Side-chain changes in a nanobody against a Vibrio FeoA domain

The target, a FeoA domain-containing protein from Vibrio: MSTVQPGQHYTVDKYTKEMSLDFRHRLMAMGMIPGSTFQVIRKAPLGDPIEIEVKGFLLSLRKKELSLLNISPRKL

The starting nanobody: QVQLVESGGGSVQAGGSLRLSCAASGTISRILAMGWFRQAPGKEREGVAALNILFDITYYADSVKGRFTVSLDNAKNTVYLQMNSLKPEDTALYYCAASRSVSIDLLEPDFYAYWGQGTQVTVSA

Predicted structure:
């Protein structure tokens, strides 16, 4: 079973209503929207936050922030 | 195909402890979440405890918080539910469930696609 690892790809399935409008708008501006794919680039030394790449941009998000998204593994 | 097998159920006096196990097998490399649910006769299935495996975040129903602990041994592909300070109202059939997705809704049964057959826990006064 999978813990988050550098190099892995995931799909954003949908946003949840628990997300603030500000957070939702930040992700939309970066192209991290339902249907998009992101890649995990690295974990900080303590395992959090997580640096990801989406649409060519790097973004650091905390695991708690990422848990507000509905996420699944990228389809092979 | 994911198969889940619960074990560790039984009868115990109030105040006692039990540890449930859920062994996962099959195509489990893409499982990102696992949860424990329970159903007493005549009641709806309810979420008890869940683990966002992807981000290592745990969730608990208010009724079990501080008494139950969910954990994972990923080397054995097994999730556990440690149940302490058991009460008669904890009596139920306990199910393990698994999902290839994660979200904040991990205590909702509809989020899960894979289910075990359950293990009975009976707590007597």
């Amino acid at each position: 079973m999978s813990t988050v690892q550098p190099g892995q790809h995931y799909t954003v399935d949908k946003y949840t209503k628990e997300m603030s409008l500000d957070f939702r708008h930040r992700l939309m501006a970066m192209g991290m929207i339902p249907g998009s794919t992101f890649q995990v680039i690295r974990k900080a030394p303590l395992g959090d936050p997580i640096e990801i790449e989406v649409k060519g941009f790097l973004l650091s998000l905390r695991k708690k922030e990422l848990s507000l998204l509905n996420i699944s593994p990228r389809k092979l | 195909q994911v198969q889940l097998v619960e074990s560790g159920g039984g009868s115990v006096q109030a105040g006692g402890s039990l540890r449930l196990s859920c062994a996962a097998s099959g195509t489990i490399s893409r499982i990102l979440a696992m949860g424990w649910f329970r159903q007493a006769p005549g009641k709806e299935r309810e979420g008890v405890a869940a683990l966002n495996i992807l981000f290592d975040i745990t969730y608990y129903a208010d009724s079990v918080k501080g008494r139950f602990t969910v954990s994972l041994d990923n080397a054995k592909n097994t999730v556990y539910l440690q149940m302490n300070s058991l009460k008669p109202e904890d009596t139920a059939l306990y199910y393990c469930a698994a999902s290839r997705s994660v979200s904040i809704d991990l205590l909702e049964p509809d989020f899960y696609a894979y289910w075990g057959q359950g293990t009975q826990v009976t707590v007597s006064a």

The site combines the target's first residues (M1 to V4), strand residues Y10 and N70 to P73, a helix spanning K63 to L68, and loop residues T16 and E18. At the start, the binder's I31, M34 and I53 gather around target M1, its L54 and F55 cover target V4, and its CDR3 runs alongside target N70 to S72.

All structures here are computed, and each effect comes from a model's assessment of the interface, with nothing measured. Every step changes the template, meaning the best binder so far, and is judged against it. Numbering is sequential along each chain and follows no antibody scheme.

Step 1. What does S29W do in CDR1? Result: it is predicted to be neutral, and the template stays. Both side chains leave the backbone hydrogen bond to target S2 intact, as suits a bond made by the main chain. The indole finds no partner, while binder R30 loses its packing against target P73 and its bond to the target R74 backbone.

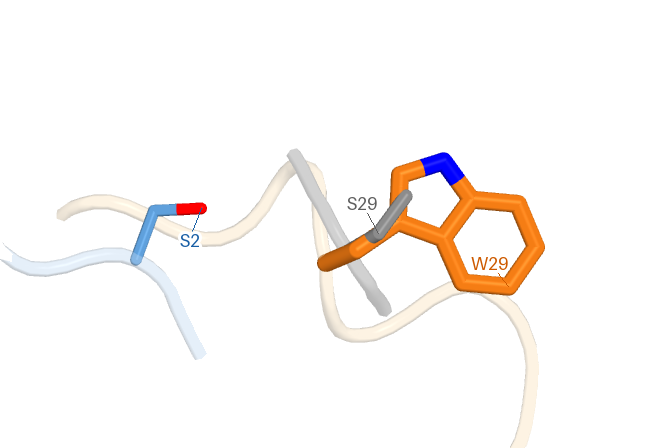
S29W near target S2, with the old side chain in gray, the new one in orange and target residues in blue. In every panel, a dashed line is a polar contact in that particular model; only those that persist from model to model count as bonds in the text.

Step 2. How does F55I+S103T, in CDR2 and CDR3, fare? Result: predicted affinity falls sharply, and both changes are dropped. Binder F55 had nestled among target V4, K63, L66, S67 and I71, with S103 against target N70. The model cannot place the variant reliably. Isoleucine may fill the ring's largely nonpolar pocket poorly, but threonine could also contribute.

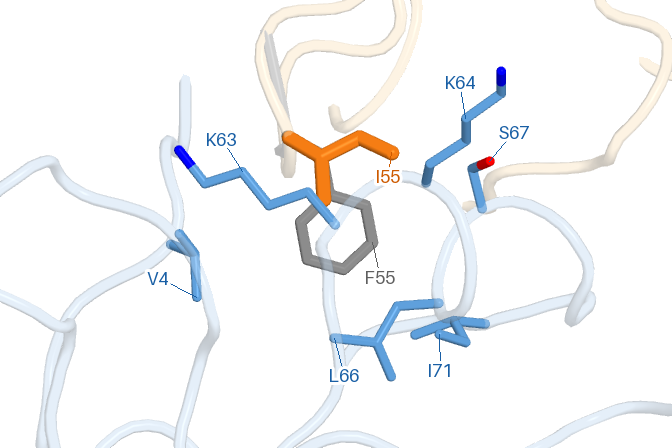
F55I laid onto the template's pose, with target V4, K63, L66, S67 and I71.

Step 3. What follows from S101R+F111L in CDR3? Result: the calculation disfavors it, so the template stands. Binder S101 rested against target S72, whereas arginine only brushes target D13, I71 and S72, forming no salt bridge. Position 111 has no lasting target contact either way. Binder D105 is no longer near the like-charged target E18, but any relief is evidently insufficient.

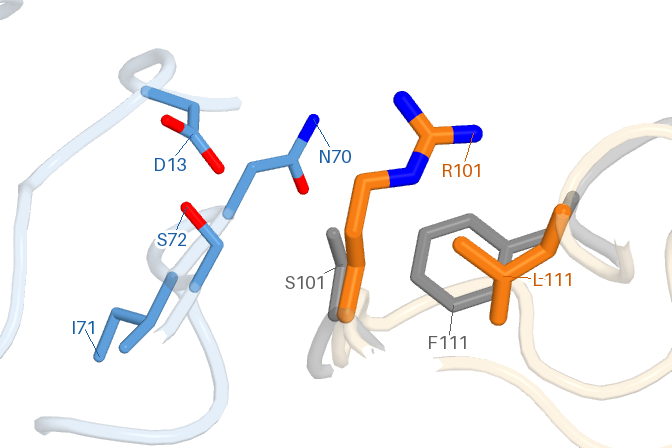
S101R+F111L, with target D13, N70, I71 and S72.

Step 4. What is the effect of F55Y+V102F, in CDR2 and CDR3? Result: the variant is far less likely to bind, by the model, and is set aside. Its placement is uncertain. Tyrosine would add a hydroxyl to the pocket F55 occupied, and a bulky ring at 102 could disturb the backbone hydrogen bonding between binder V102 and target I71. Either might be responsible.

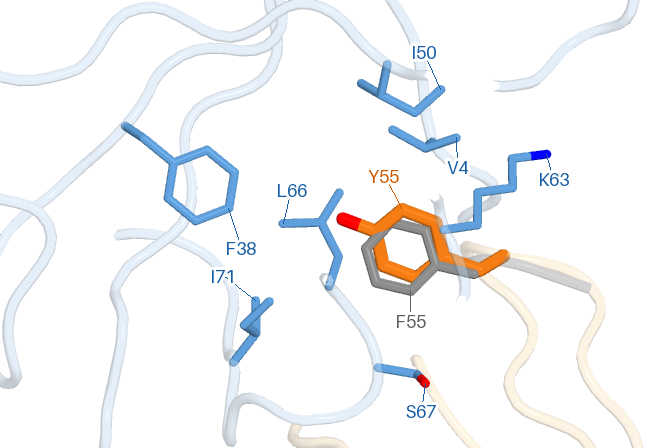
F55Y laid onto the template's pose, with target V4, F38, I50, K63, L66 and I71.

Step 5. What happens with F55Q in CDR2? Result: predicted affinity decreases, and phenylalanine stays. No dependable pose emerges, but this single change shows that position 55 matters in the model. A polar amide is probably a poor substitute for a ring against target V4, L66 and I71.

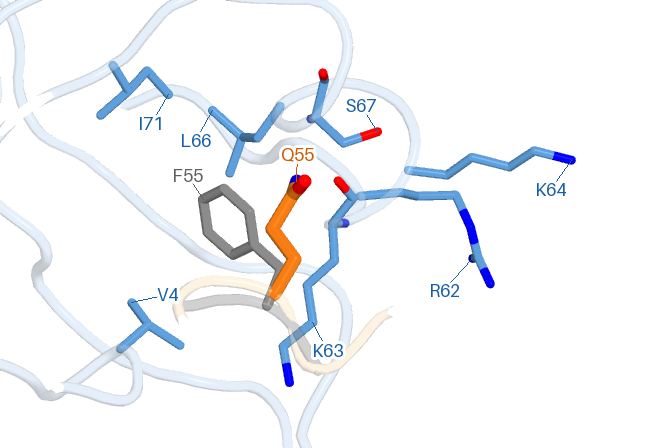
F55Q laid onto the template's pose, with target V4, K63, L66, S67 and I71.

Step 6. How does L54F+S101R, in CDR2 and CDR3, compare? Result: it is predicted to be strongly deleterious and is discarded. Binder L54 had touched target V4 and Y10 and bonded backbone to backbone with V4, while S101 lay against target S72. The variant has no trustworthy pose. Both side chains grow, so crowding is plausible, but their effects cannot be separated here.

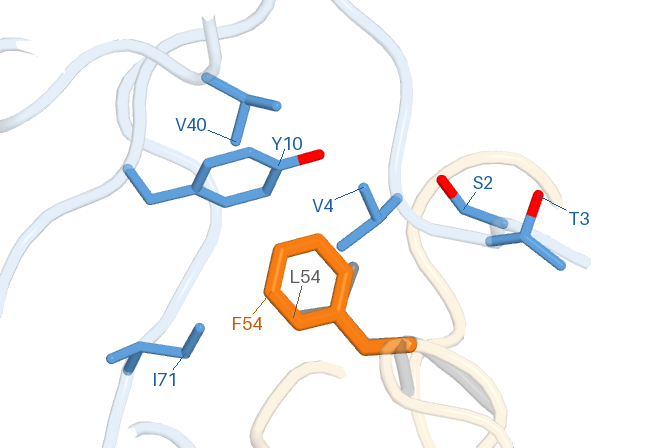
L54F, with target S2, T3, V4, Y10 and I71.

Step 7. What does F55N do in CDR2? Result: predicted affinity drops steeply, leaving the template unchanged. Again the model cannot settle on a placement. Asparagine is polar like glutamine and shorter, so it would presumably leave still more of the pocket by target V4, L66 and I71 empty.

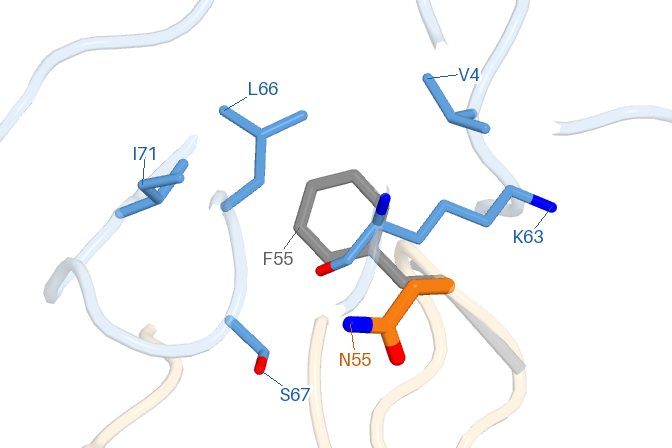
F55N laid onto the template's pose, with target V4, K63, L66, S67 and I71.

Step 8. What comes of L54N+I104Q, in CDR2 and CDR3? Result: the pair is disfavored by the calculation and is not kept. Binder N54 retains the backbone bond and packing with target V4 but trades target Y10 for I71. Binder Q104 keeps target E18 and loses T16. The pose shifts, bringing some new contacts but costing CDR1 its hydrogen bonds from S29 to target S2 and from R30 to target R74. Both positions may prefer nonpolar side chains.

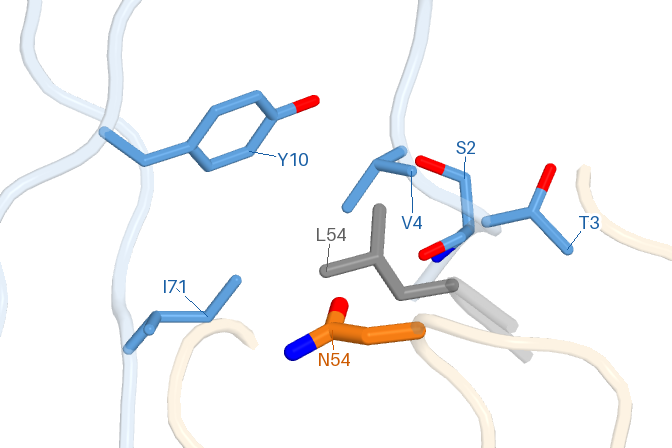
L54N, with target S2, T3, V4, Y10 and I71.

Step 9. How does I53Y+V102A, in CDR2 and CDR3, perform? Result: predicted affinity falls a long way, and the template holds. Binder I53 had helped enclose target M1, and V102 was hydrogen-bonded to target I71. With no reliable pose, one can only suggest that tyrosine crowds the methionine or that alanine supports the backbone pairing less well.

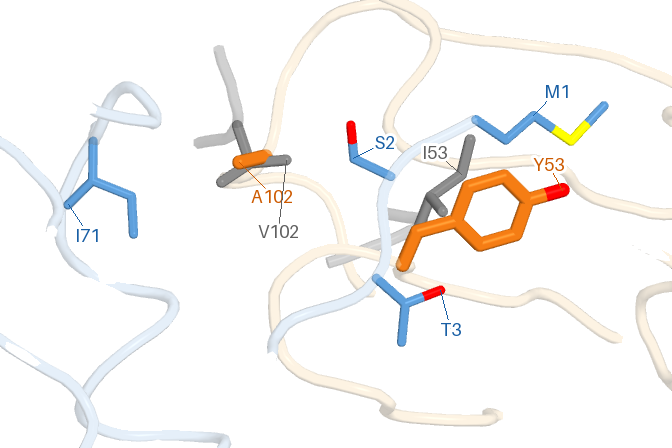
I53Y+V102A, with target M1, S2, T3 and I71.

Step 10. What is the effect of S103G in CDR3? Result: predicted affinity increases, and this becomes the template. Serine had pressed against target N70, while glycine only grazes target S67, L69 and N70. Elsewhere, binder L32 gains contact with target Y10. Glycine allows backbone angles that other residues resist, which may help the loop settle.

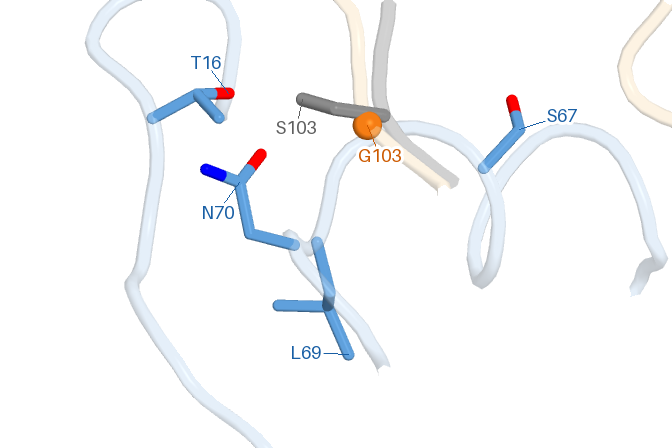
S103G, with target T16, S67, L69 and N70.

Step 11. What follows from S29E+R100Y, in CDR1 and CDR3? Result: the calculation favors it, and both changes carry forward. Binder S29 only skimmed target M1 and S2 in the template, whereas E29 makes a backbone hydrogen bond to S2. Position 100 remains in slight contact with target S72 and P73, and binder R30 loses its bond to target R74. These contacts do not clearly explain the gain or assign it to either change.

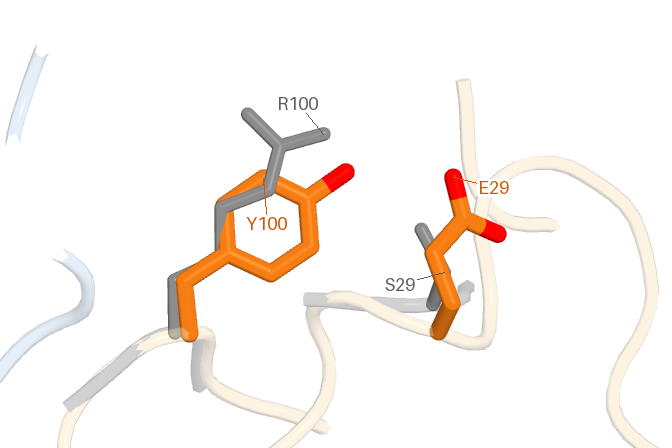
S29E+R100Y, with no target residue near enough to be drawn.

Step 12. What happens with D105S in CDR3? Result: it is predicted to be deleterious, so aspartate stays. Neither residue holds a steady contact with the target, and the interface offers no explanation. An effect on the loop's shape is possible.

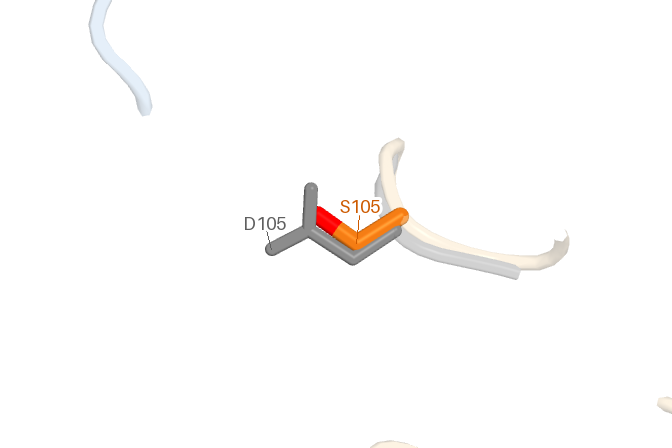
D105S, with no target residue near enough to be drawn.

Step 13. How does L54I+I57V fare in CDR2? Result: by the model, it is much less likely to bind, and neither change is kept. Binder L54 had fitted against target V4 and Y10, while I57 lightly touched target K63, K64 and S67. The variant's pose is unresolved. Isoleucine branches closer to the backbone than leucine and may fit badly, though shortening residue 57 could also matter.

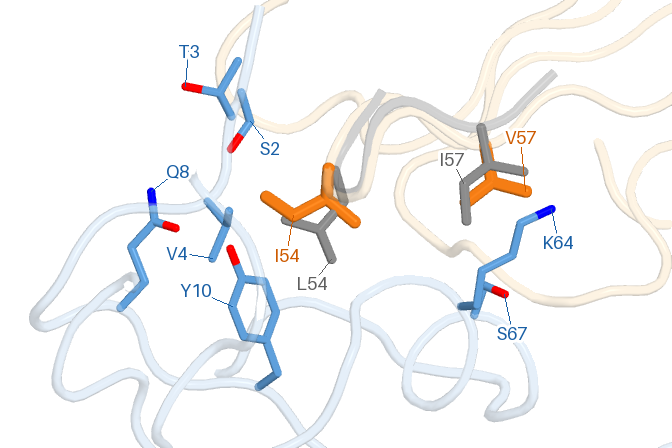
L54I+I57V, with target V4, Y10, K64 and S67.

Step 14. What does G103S do in CDR3? Result: predicted affinity decreases, and glycine remains. The restored serine forms a hydrogen bond to target N70, where glycine made only glancing contact. In line with step 10, backbone freedom or lack of bulk seems worth more here than that bond.

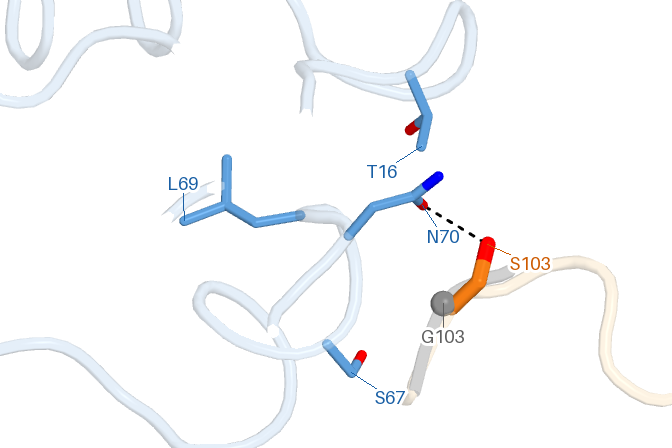
G103S, with target T16, S67, L69 and N70.

Step 15. What comes of I104P in CDR3? Result: it is predicted to be beneficial and joins the template. Proline keeps isoleucine's contacts with target T16 and E18 and adds target L68, while binder V102 gains a backbone hydrogen bond to target N70. The ring probably supplies a compact nonpolar surface and fixes the loop in a useful turn.

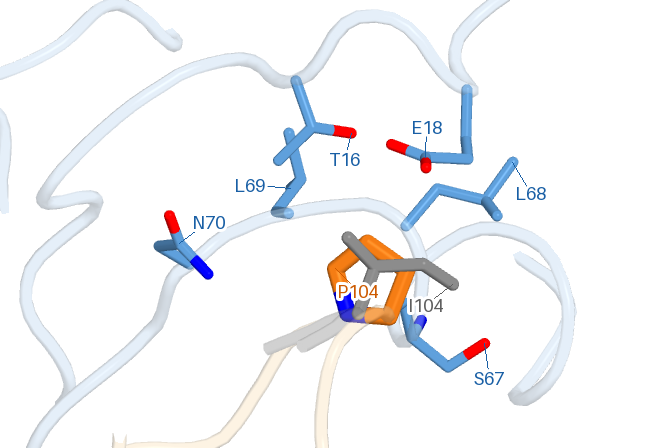
I104P, with target T16, E18, L68 and N70.

Step 16. What is the effect of L54F in CDR2? Result: predicted affinity falls sharply, so leucine stays. Phenylalanine preserves the contacts with target V4 and Y10, including the backbone bond, and adds target T3. Its neighbors rearrange, however: binder F55 exchanges target I71 for I50, binder L32 exchanges target Y10 for S2, and binder I57 leaves target K64. The larger ring appears to displace them, and this change alone might account for step 6.

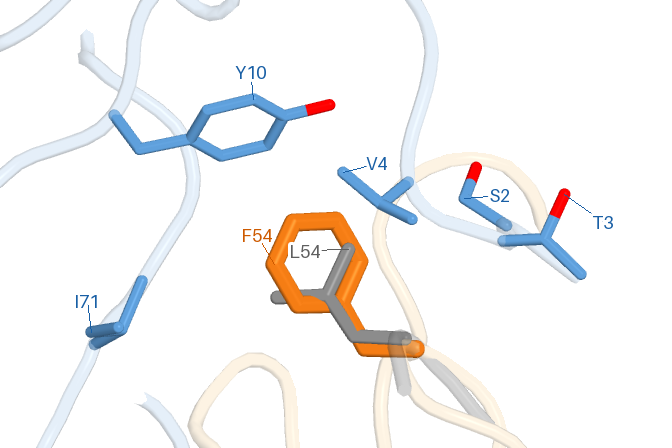
L54F, with target S2, T3, V4, Y10 and I71.

Step 17. How does L32G+Y100T, in CDR1 and CDR3, compare? Result: predicted affinity rises, and both changes enter the template. Glycine gives up leucine's packing against target Y10, S72 and P73 and merely brushes target S2. Threonine sits against target P73, which tyrosine only grazed. Binder I28 reaches target M1, and binder L54 adds contact with target T3 and a backbone bond to target S2, although the bonds from E29 to target S2 and V102 to target N70 disappear. Less bulk may allow closer seating, but neither change is tested alone.

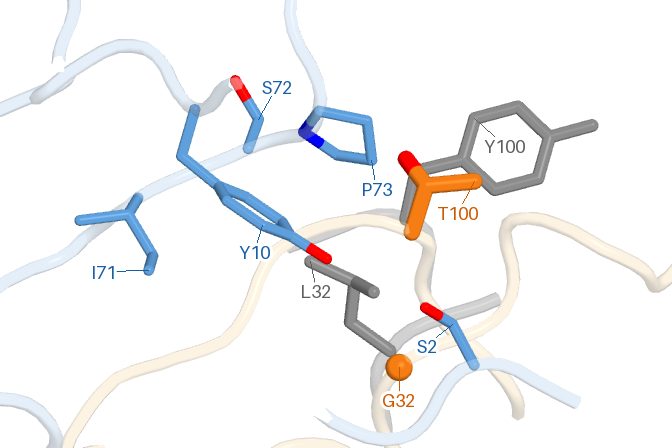
L32G+Y100T, with target S2, Y10, I71, S72 and P73.

The best design is the product of step 17, carrying S29E+L32G+R100T+S103G+I104P relative to the start. Its modelled interface is confident, and its predicted affinity is far higher than the starting nanobody's.

Its sequence: QVQLVESGGGSVQAGGSLRLSCAASGTIERIGAMGWFRQAPGKEREGVAALNILFDITYYADSVKGRFTVSLDNAKNTVYLQMNSLKPEDTALYYCAASTSVGPDLLEPDFYAYWGQGTQVTVSA

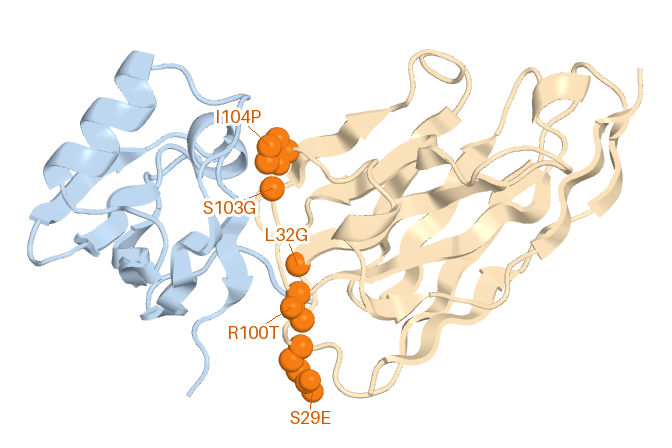
The final complex, with the target in pale blue, the binder in pale orange and side chains that differ from the start as orange spheres.

The predictions favor a binder that surrounds target M1 with nonpolar side chains (I28, I31, M34 and I53) and hydrogen-bonds backbone to backbone with target S2, V4 and I71 through I31, L54 and V102. Binder R30 and framework N74 add bonds to the target's backbone. In CDR2, the model prefers leucine at 54 against target V4 and Y10, and phenylalanine at 55 in the pocket by target V4, L66 and I71. In CDR3, it favors glycine at 103 followed by proline against target T16, E18 and L68. Small residues at 32 and 100 are favored as a pair.

The clearest things to avoid, by the calculation, are polar amides at 55, phenylalanine at 54, and serine at 103 or 105. Other replacements at 53, 54, 55, 57, 101 and 102 are disfavored only in combinations, so their individual costs remain uncertain. Overall, the predictions reward a shape that lets the loops seat together more than any one added contact.